A lysine on a helix of the target, DmxR17, is the most distinctive residue of this site, offering both a hydrocarbon stem to pack against and a charged tip to pair with. The binder is an antibody Fv. All structures and outcomes here are model predictions rather than experimental results.

Target: MASNRPTQDEVLDCQAAFFTWCQSHDSKDWDSLRTCIAPTLRMNYEHMKNQLIELPSEEYAKTAHMNHLDVATQHLVGGIAKWAKTEDEITATFQIRVAKLKYTDNSCTEVKAKANAYGICTVPYRKIDGEWKVAGLKPQMLWVDGNPEVFFGDVKKMSEDMNA

Starting design: VH: EVQLVQSGAEVKKPGESLRISCKGSGYTFTVYYYSWVRQMPGKGLEWMGRIYPSTSDINYSPSFQGHVTLSADKSISTAYLQWSSLKASDTAIYYCARGIYMSPRFFASWGQGTLVTVSS VL: DIQMTQSPSSLSASVGDRVTITCRASQSISKVFNWYQQKPGKAPKLLIYAHDALESGVPSRFSGRLSGTDFTLTISSLQPEDFATYYCQQGDDDTWTFGQGTKVEIK

A model of the two together, with the target as the first chain:
Amino acid sequence: MASNRPTQDEVLDCQAAFFTWCQSHDSKDWDSLRTCIAPTLRMNYEHMKNQLIELPSEEYAKTAHMNHLDVATQHLVGGIAKWAKTEDEITATFQIRVAKLKYTDNSCTEVKAKANAYGICTVPYRKIDGEWKVAGLKPQMLWVDGNPEVFFGDVKKMSEDMNA
Amino acid sequence: EVQLVQSGAEVKKPGESLRISCKGSGYTFTVYYYSWVRQMPGKGLEWMGRIYPSTSDINYSPSFQGHVTLSADKSISTAYLQWSSLKASDTAIYYCARGIYMSPRFFASWGQGTLVTVSS
Amino acid sequence: DIQMTQSPSSLSASVGDRVTITCRASQSISKVFNWYQQKPGKAPKLLIYAHDALESGVPSRFSGRLSGTDFTLTISSLQPEDFATYYCQQGDDDTWTFGQGTKVEIK
Repeated sequence: MASNRPTQDEVLDCQAAFFTWCQSHDSKDWDSLRTCIAPTLRMNYEHMKNQLIELPSEEYAKTAHMNHLDVATQHLVGGIAKWAKTEDEITATFQIRVAKLKYTDNSCTEVKAKANAYGICTVPYRKIDGEWKVAGLKPQMLWVDGNPEVFFGDVKKMSEDMNA
Repeated sequence: EVQLVQSGAEVKKPGESLRISCKGSGYTFTVYYYSWVRQMPGKGLEWMGRIYPSTSDINYSPSFQGHVTLSADKSISTAYLQWSSLKASDTAIYYCARGIYMSPRFFASWGQGTLVTVSS
Repeated sequence: DIQMTQSPSSLSASVGDRVTITCRASQSISKVFNWYQQKPGKAPKLLIYAHDALESGVPSRFSGRLSGTDFTLTISSLQPEDFATYYCQQGDDDTWTFGQGTKVEIK
């Protein structure tokens, strides 16, 4: 079709939006998160058998907040990505590593468990009021080092039917 | 728009069975937890239990275990609360409430409530 | 079960007053503490989640704070629409519990 590749400026803008997404989670700055996400997010998780779930972004932000009360994270994004552009979306596929500590409680002083996830992430972006925003997430976990419950806590039961 | 619409008020006698319903609309029904909350006349809120319709995973409050049954019908986006044998002490308003995606631990959306009156 | 002890059970206040409601958990809370508002004849509505985060559309006069096992709701300047019953709720274990409620009445 017309364009299969975004411009350099579009790439830089999308990269800035996803950097804000990562840093918001890692610093637990949920107001910052709200600035880089589109009004509706397309979520595509493997533990949900890759069923597309469309959410209001405010619901995602609340979920992120609640799920980060007793954890610390770091999202490390590979510098090289595969970029594509369709009529109204830009997508990037890149390597990602996520380090996560689980604490015994919300004081975040005593570590109970830890894990590192190694994977690939595909992120769609949409242009909202002239700005490119993160519009969803498709993580593809390759492996986990450490205690995998750190990544699957409260959501484990929500995905069990979909794994069958 | 997210909506939880509950079935209408019920007047029952002790020993009768009853099932009340909570229909969700405006979202994907099966990816949320649904809780039932009792409020006796002039009293506070009591969490009764929750169900995840996709897997039929259910947790009951110890105070309600064995007294009520939670269920759901995914095909019509409806959660249910059921008694096999009502008591006068079951007279209350019953709310259904939904969590948020991937974080089930609070009640973001509520139904309008169903008044159940059990009297001889 | 984590027991939630909420105080006071009721209070009388005037428009413009600062109101403080406390909820104490019987154990340390590692995950979730929330506040709900309920007006007569209406369903409860979420007011504060994650101990201090305001739900969308909730005025900034409402605030929450966690200190140890004590969870505090503050209304900095009470308004006429704030006369209601307030409930705390914990979602920390497999069973979830509410506090007994605090009725805020006009003086």

Numbering is sequential along each chain; binder residues carry VH or VL, and target residues have no prefix. The lysine, K62, lies among E59, T63, H65 and M66, near a hydrophobic patch formed by Y45, M48, I53 and L55. Each mutant is compared with the working design, the best so far.

## Mutant 1

VH R98N+Y101F alters two CDR-H3 residues: the arginine forms a salt bridge with E59, and the tyrosine lies against M48, I53 and L55. The predicted effect is negative. VH F101 keeps M48 and I53, but VH N98 makes no lasting contact, and VH Y32 loses its hydrogen bond to E59. Leaving that carboxylate without its partners may explain the loss.

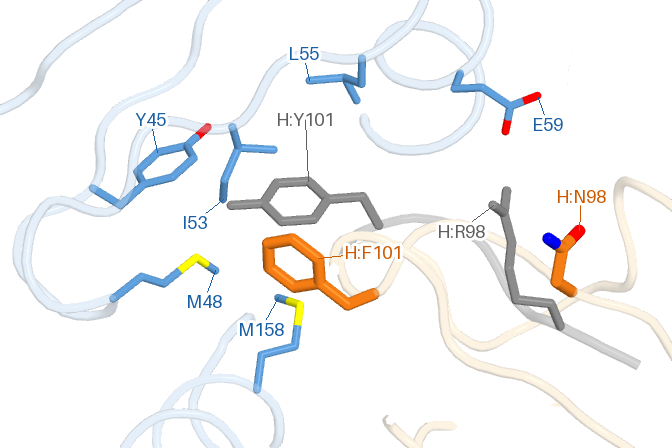
VH R98N+Y101F near E59, M48 and I53, with old side chains gray, new ones orange and target residues blue. Here and below, any dashes link polar atoms that lie close in one sampled model; the text goes by what most predictions agree on, which may be fewer bonds.

## Mutant 2

VH S103P+F106R + VL Y49R replaces a serine against T63, a phenylalanine against M66, and a framework tyrosine that hydrogen-bonds to R34 while covering K62, H65 and M66. The calculation strongly disfavors it and yields no reliable pose. Arginines plausibly clash with the positive charges of R34 and K62, though proline could also distort the loop.

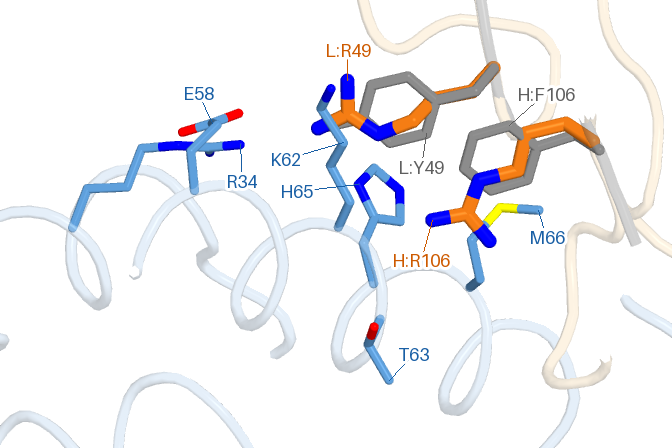
VH F106R + VL Y49R laid onto the earlier design's pose, near R34, K62 and M66.

## Mutant 3

In VH Y33W+Y101F+M102G, the outgoing residues touch M158, the hydrophobic patch, and Y45, V155 and N67, respectively. The prediction is essentially unchanged. VH W33 retains M158, VH F101 adds Y45, M162 and a backbone hydrogen bond to E59, and VH G102 only grazes the target. Gains and losses may cancel.

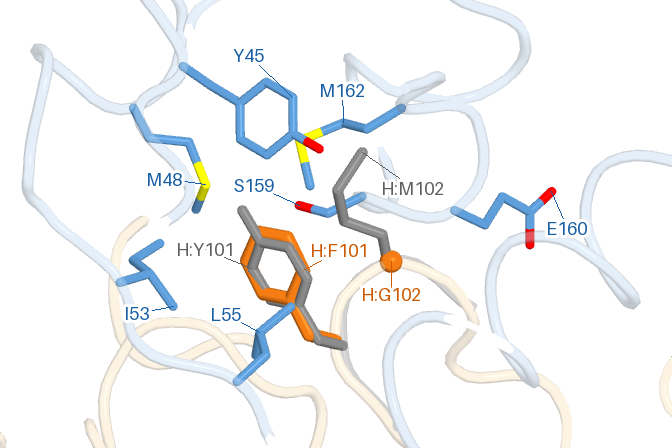
VH Y101F+M102G beside Y45, M48, I53 and L55.

## Mutant 4

VH I100L+Y101F+M102G pairs the same two CDR-H3 substitutions with replacement of an isoleucine resting on E59, K62 and T63. The result is a predicted gain, and all three are carried forward. VH L100 keeps E59 and K62, VH F101 spans the whole patch with backbone hydrogen bonds to E59 and T63, and VH G102 preserves the backbone bond to N67. Removing the methionine side chain may let the ring settle, but that pair brings no gain in mutant 3, so the combination seems to matter.

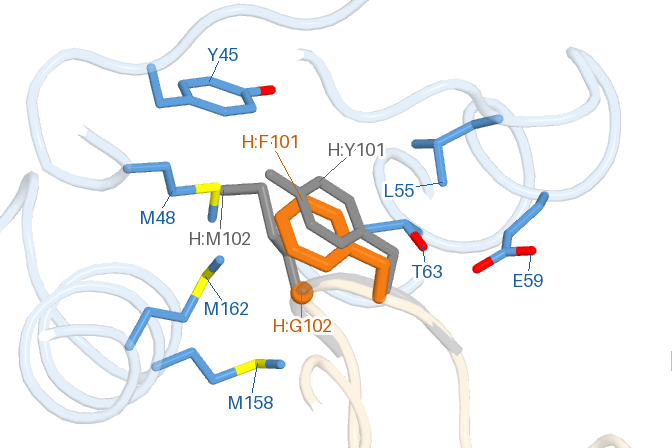
VH Y101F+M102G among Y45, M48, L55, E59 and T63.

## Mutant 5

VH V31I+S54T + VL Y49R changes a valine on I53, a serine skimming D161, and the tyrosine beside R34 and K62. A large predicted loss follows, with the binder's placement uncertain. The VH substitutions are conservative, which casts suspicion on the arginine shared with mutant 2.

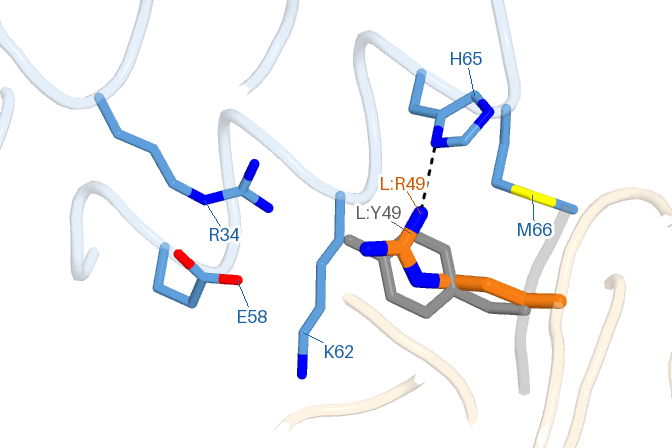
VL Y49R near R34, K62, H65 and M66.

## Mutant 6

VL I29K+H51Y involves peripheral residues, the isoleucine brushing D105 and N106 and the histidine brushing L69. The predicted effect is neutral. VL K29 finds no steady partner, while VL Y51 packs against L69, apparently adding little at this edge.

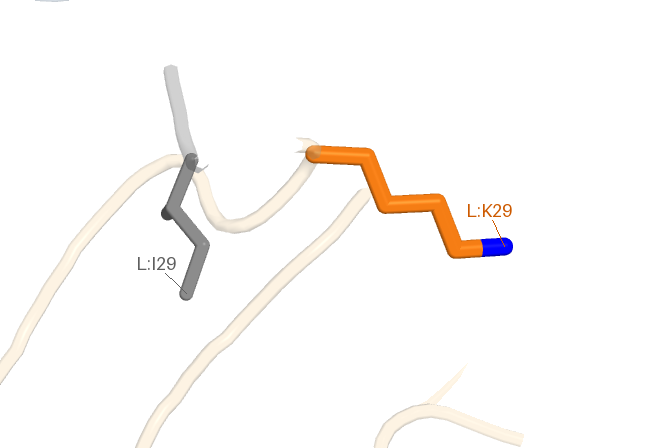
VL I29K, with no target residue close enough to be drawn.

## Mutant 7

VH S103N + VL Y49Q puts amides in place of the serine on T63 and the tyrosine bridging R34 and the K62 helix. It is expected to hurt badly. VH N103 hydrogen-bonds to N67, and VL Q49 bonds to the K62 backbone and still touches M66, but loses R34 and H65. The new bonds probably cannot replace a broad aromatic face.

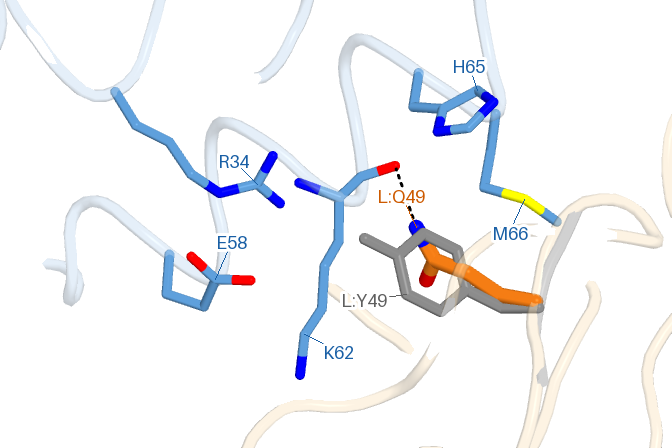
VL Y49Q facing R34, K62, H65 and M66.

## Mutant 8

VH Y33F+R105Y + VL Y49L replaces a tyrosine on M158, an arginine paired with D154, and the framework tyrosine. The calculation disfavors this mutant. VH F33 loses steady contact, VH Y105 trades the salt bridge for packing on M66, and VL L49 keeps only K62 and M66. Either lost polar link, to D154 or R34, could contribute.

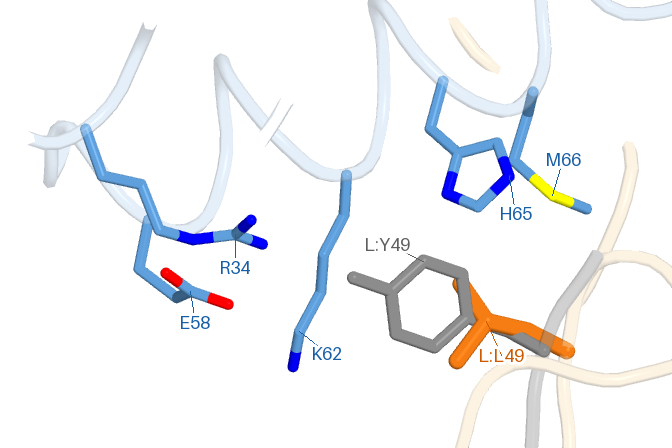
VL Y49L near R34, K62, H65 and M66.

## Mutant 9

VH L100R+G102A + VL A50E alters the leucine on E59 and K62, the glycine bonded to N67, and a CDR-L2 alanine against H65 and L69. The predicted effect is strongly negative, and no dependable pose emerges. Charges at two nonpolar contacts are a plausible cause, although the added methyl might also disturb the loop.

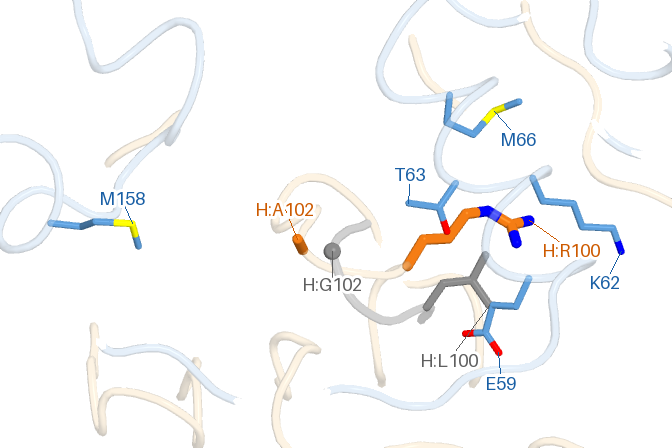
VH L100R+G102A near E59, K62, T63 and M66.

## Mutant 10

VH Y52R + VL Y49L exchanges two tyrosines, one bonded to the M158 backbone and the other to R34. The predicted loss is large. VH R52 keeps its bond and adds packing on D161 and M162, whereas VL L49 holds only M66. The depleted VL contact is the likelier cause, since leucine offers neither ring nor hydroxyl.

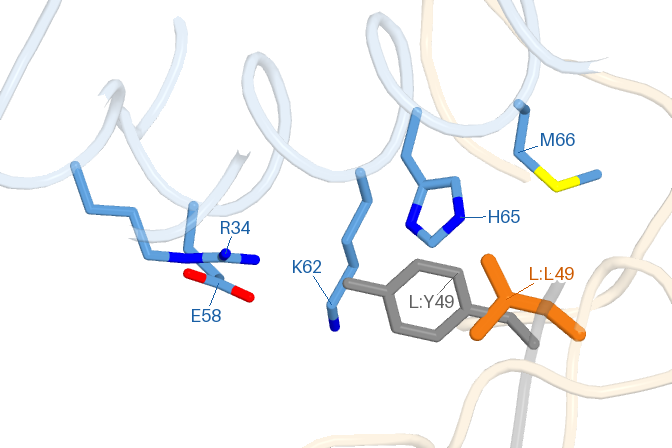
VL Y49L with R34, K62, H65 and M66.

## Mutant 11

VH R98S + VL E55G substitutes the salt-bridge partners of E59 and K62. This is expected to hurt severely. Neither small residue maintains contact, and new packing by VH Y27 on E54, L55 and P56 does not compensate. The charge pairs probably help anchor both chains to the helix.

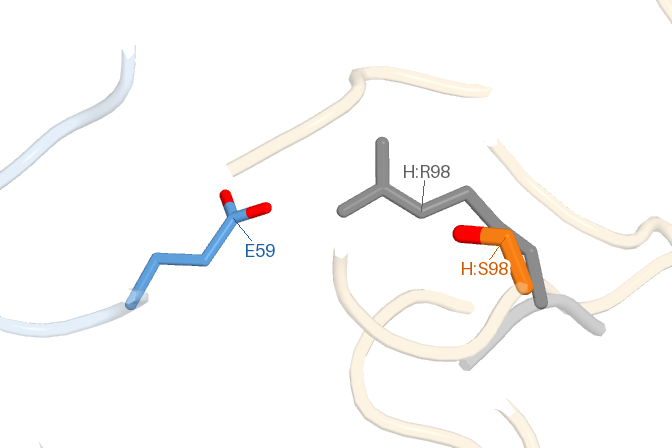
VH R98S opposite E59.

## Mutant 12

VL N34Y+E55L changes an asparagine just reaching M66 and the glutamate paired with K62. It is heavily disfavored by the calculation, which cannot place the binder with confidence. Leucine cannot balance the lysine's charge, and the bulky tyrosine may crowd the interface.

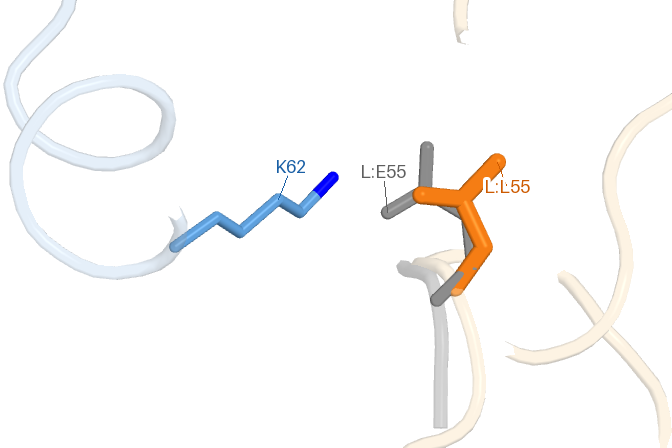
VL E55L beside K62.

## Mutant 13

VL H51W+E55D enlarges the residue at the fringe of L69 and shortens the partner of K62. The calculation sees little difference. VL W51 packs on L69 and N106, and VL D55 keeps the salt bridge, suggesting that charge matters more than length at VL 55.

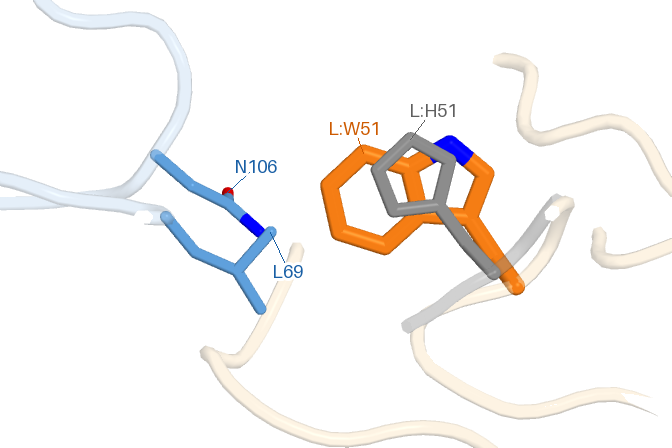
VL H51W next to L69 and N106.

## Mutant 14

VH F101M+P104H + VL A50W replaces the ring in the hydrophobic patch, a proline against D154, and the alanine on H65 and L69. The outcome is a steep predicted loss, without a trustworthy pose. Flexible methionine may fill the patch poorly, or tryptophan may not fit in alanine's space; the causes cannot be separated.

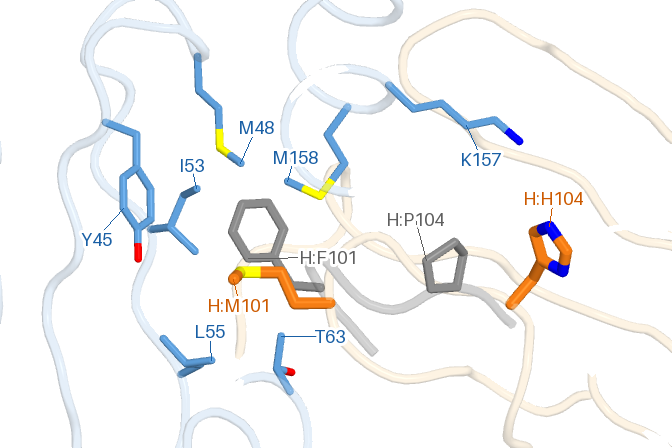
VH F101M+P104H near Y45, M48, I53, L55 and M158.

## Mutant 15

VH F106L + VL E55D trims the phenylalanine on M66 and the glutamate paired with K62. The predicted effect is positive, and both substitutions enter the working design. Both contacts persist, while VH T28 gains packing on I53, VH S103 a hydrogen bond to N67, and VL S56 one to E58. Smaller side chains may allow closer seating. Mutant 13 hints that the aspartate is insufficient, but the leucine is never tested alone.

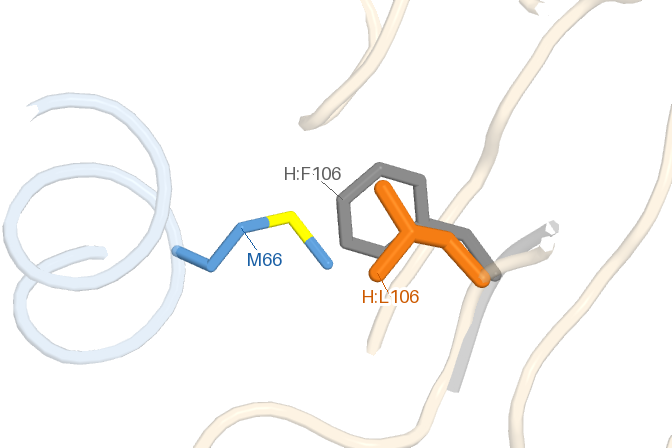
VH F106L against M66.

## Mutant 16

VH P104I + VL I29K+D92N changes the proline on D154 and two residues without steady target contacts. No appreciable change is predicted. VH I104 only skims D154, and both VL positions stay disengaged. A salt bridge between VH D57 and K157 appears as the bond from VH S103 to N67 disappears, perhaps an even trade.

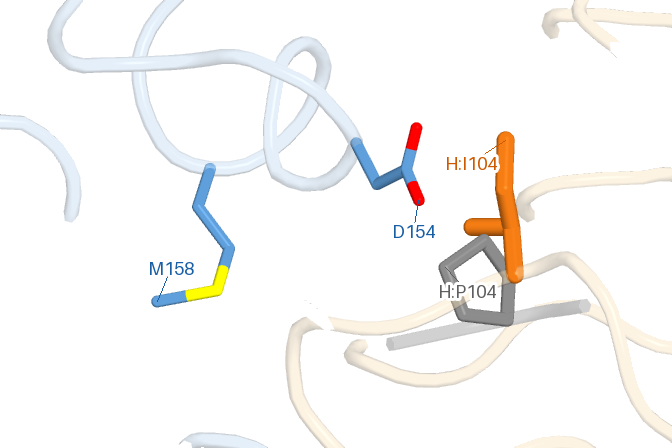
VH P104I near D154 and M158.

## What the site wants

The best design is mutant 15, carrying VH I100L+Y101F+M102G+F106L + VL E55D. The calculation favors it over the start and models its interface with confidence.

Final design: VH: EVQLVQSGAEVKKPGESLRISCKGSGYTFTVYYYSWVRQMPGKGLEWMGRIYPSTSDINYSPSFQGHVTLSADKSISTAYLQWSSLKASDTAIYYCARGLFGSPRLFASWGQGTLVTVSS VL: DIQMTQSPSSLSASVGDRVTITCRASQSISKVFNWYQQKPGKAPKLLIYAHDALDSGVPSRFSGRLSGTDFTLTISSLQPEDFATYYCQQGDDDTWTFGQGTKVEIK

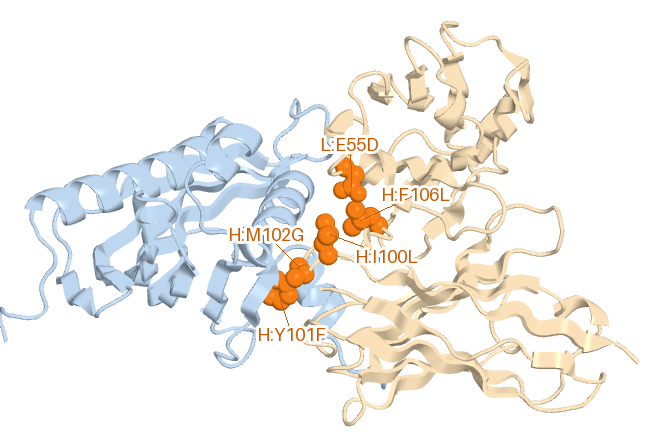
The final complex, with the target pale blue, the binder pale orange and side chains that differ from the start as orange spheres.

The predictions favor complementary charges along the helix: arginine at VH 98 for E59, supported by VH Y32, and an acid at VL 55 for K62. VH R105 likewise pairs with D154. They also favor tyrosine at VL 49, with its ring over K62, H65 and M66 and its hydroxyl toward R34. In CDR-H3, the preferred combination is phenylalanine at VH 101 in the hydrophobic patch, glycine at VH 102, and leucines at VH 100 and 106 against the helix. VL 29 and 51 appear tolerant.

Every mutant that replaces VL Y49, breaks one of those salt bridges, or puts charge or bulk at VL A50 is disfavored, as are those with arginine at VH 100 or 106. Because substitutions always come in groups, the recurring patterns at VL 49, VL 55 and VH 98 are the firmest guide to what the predictions favor keeping.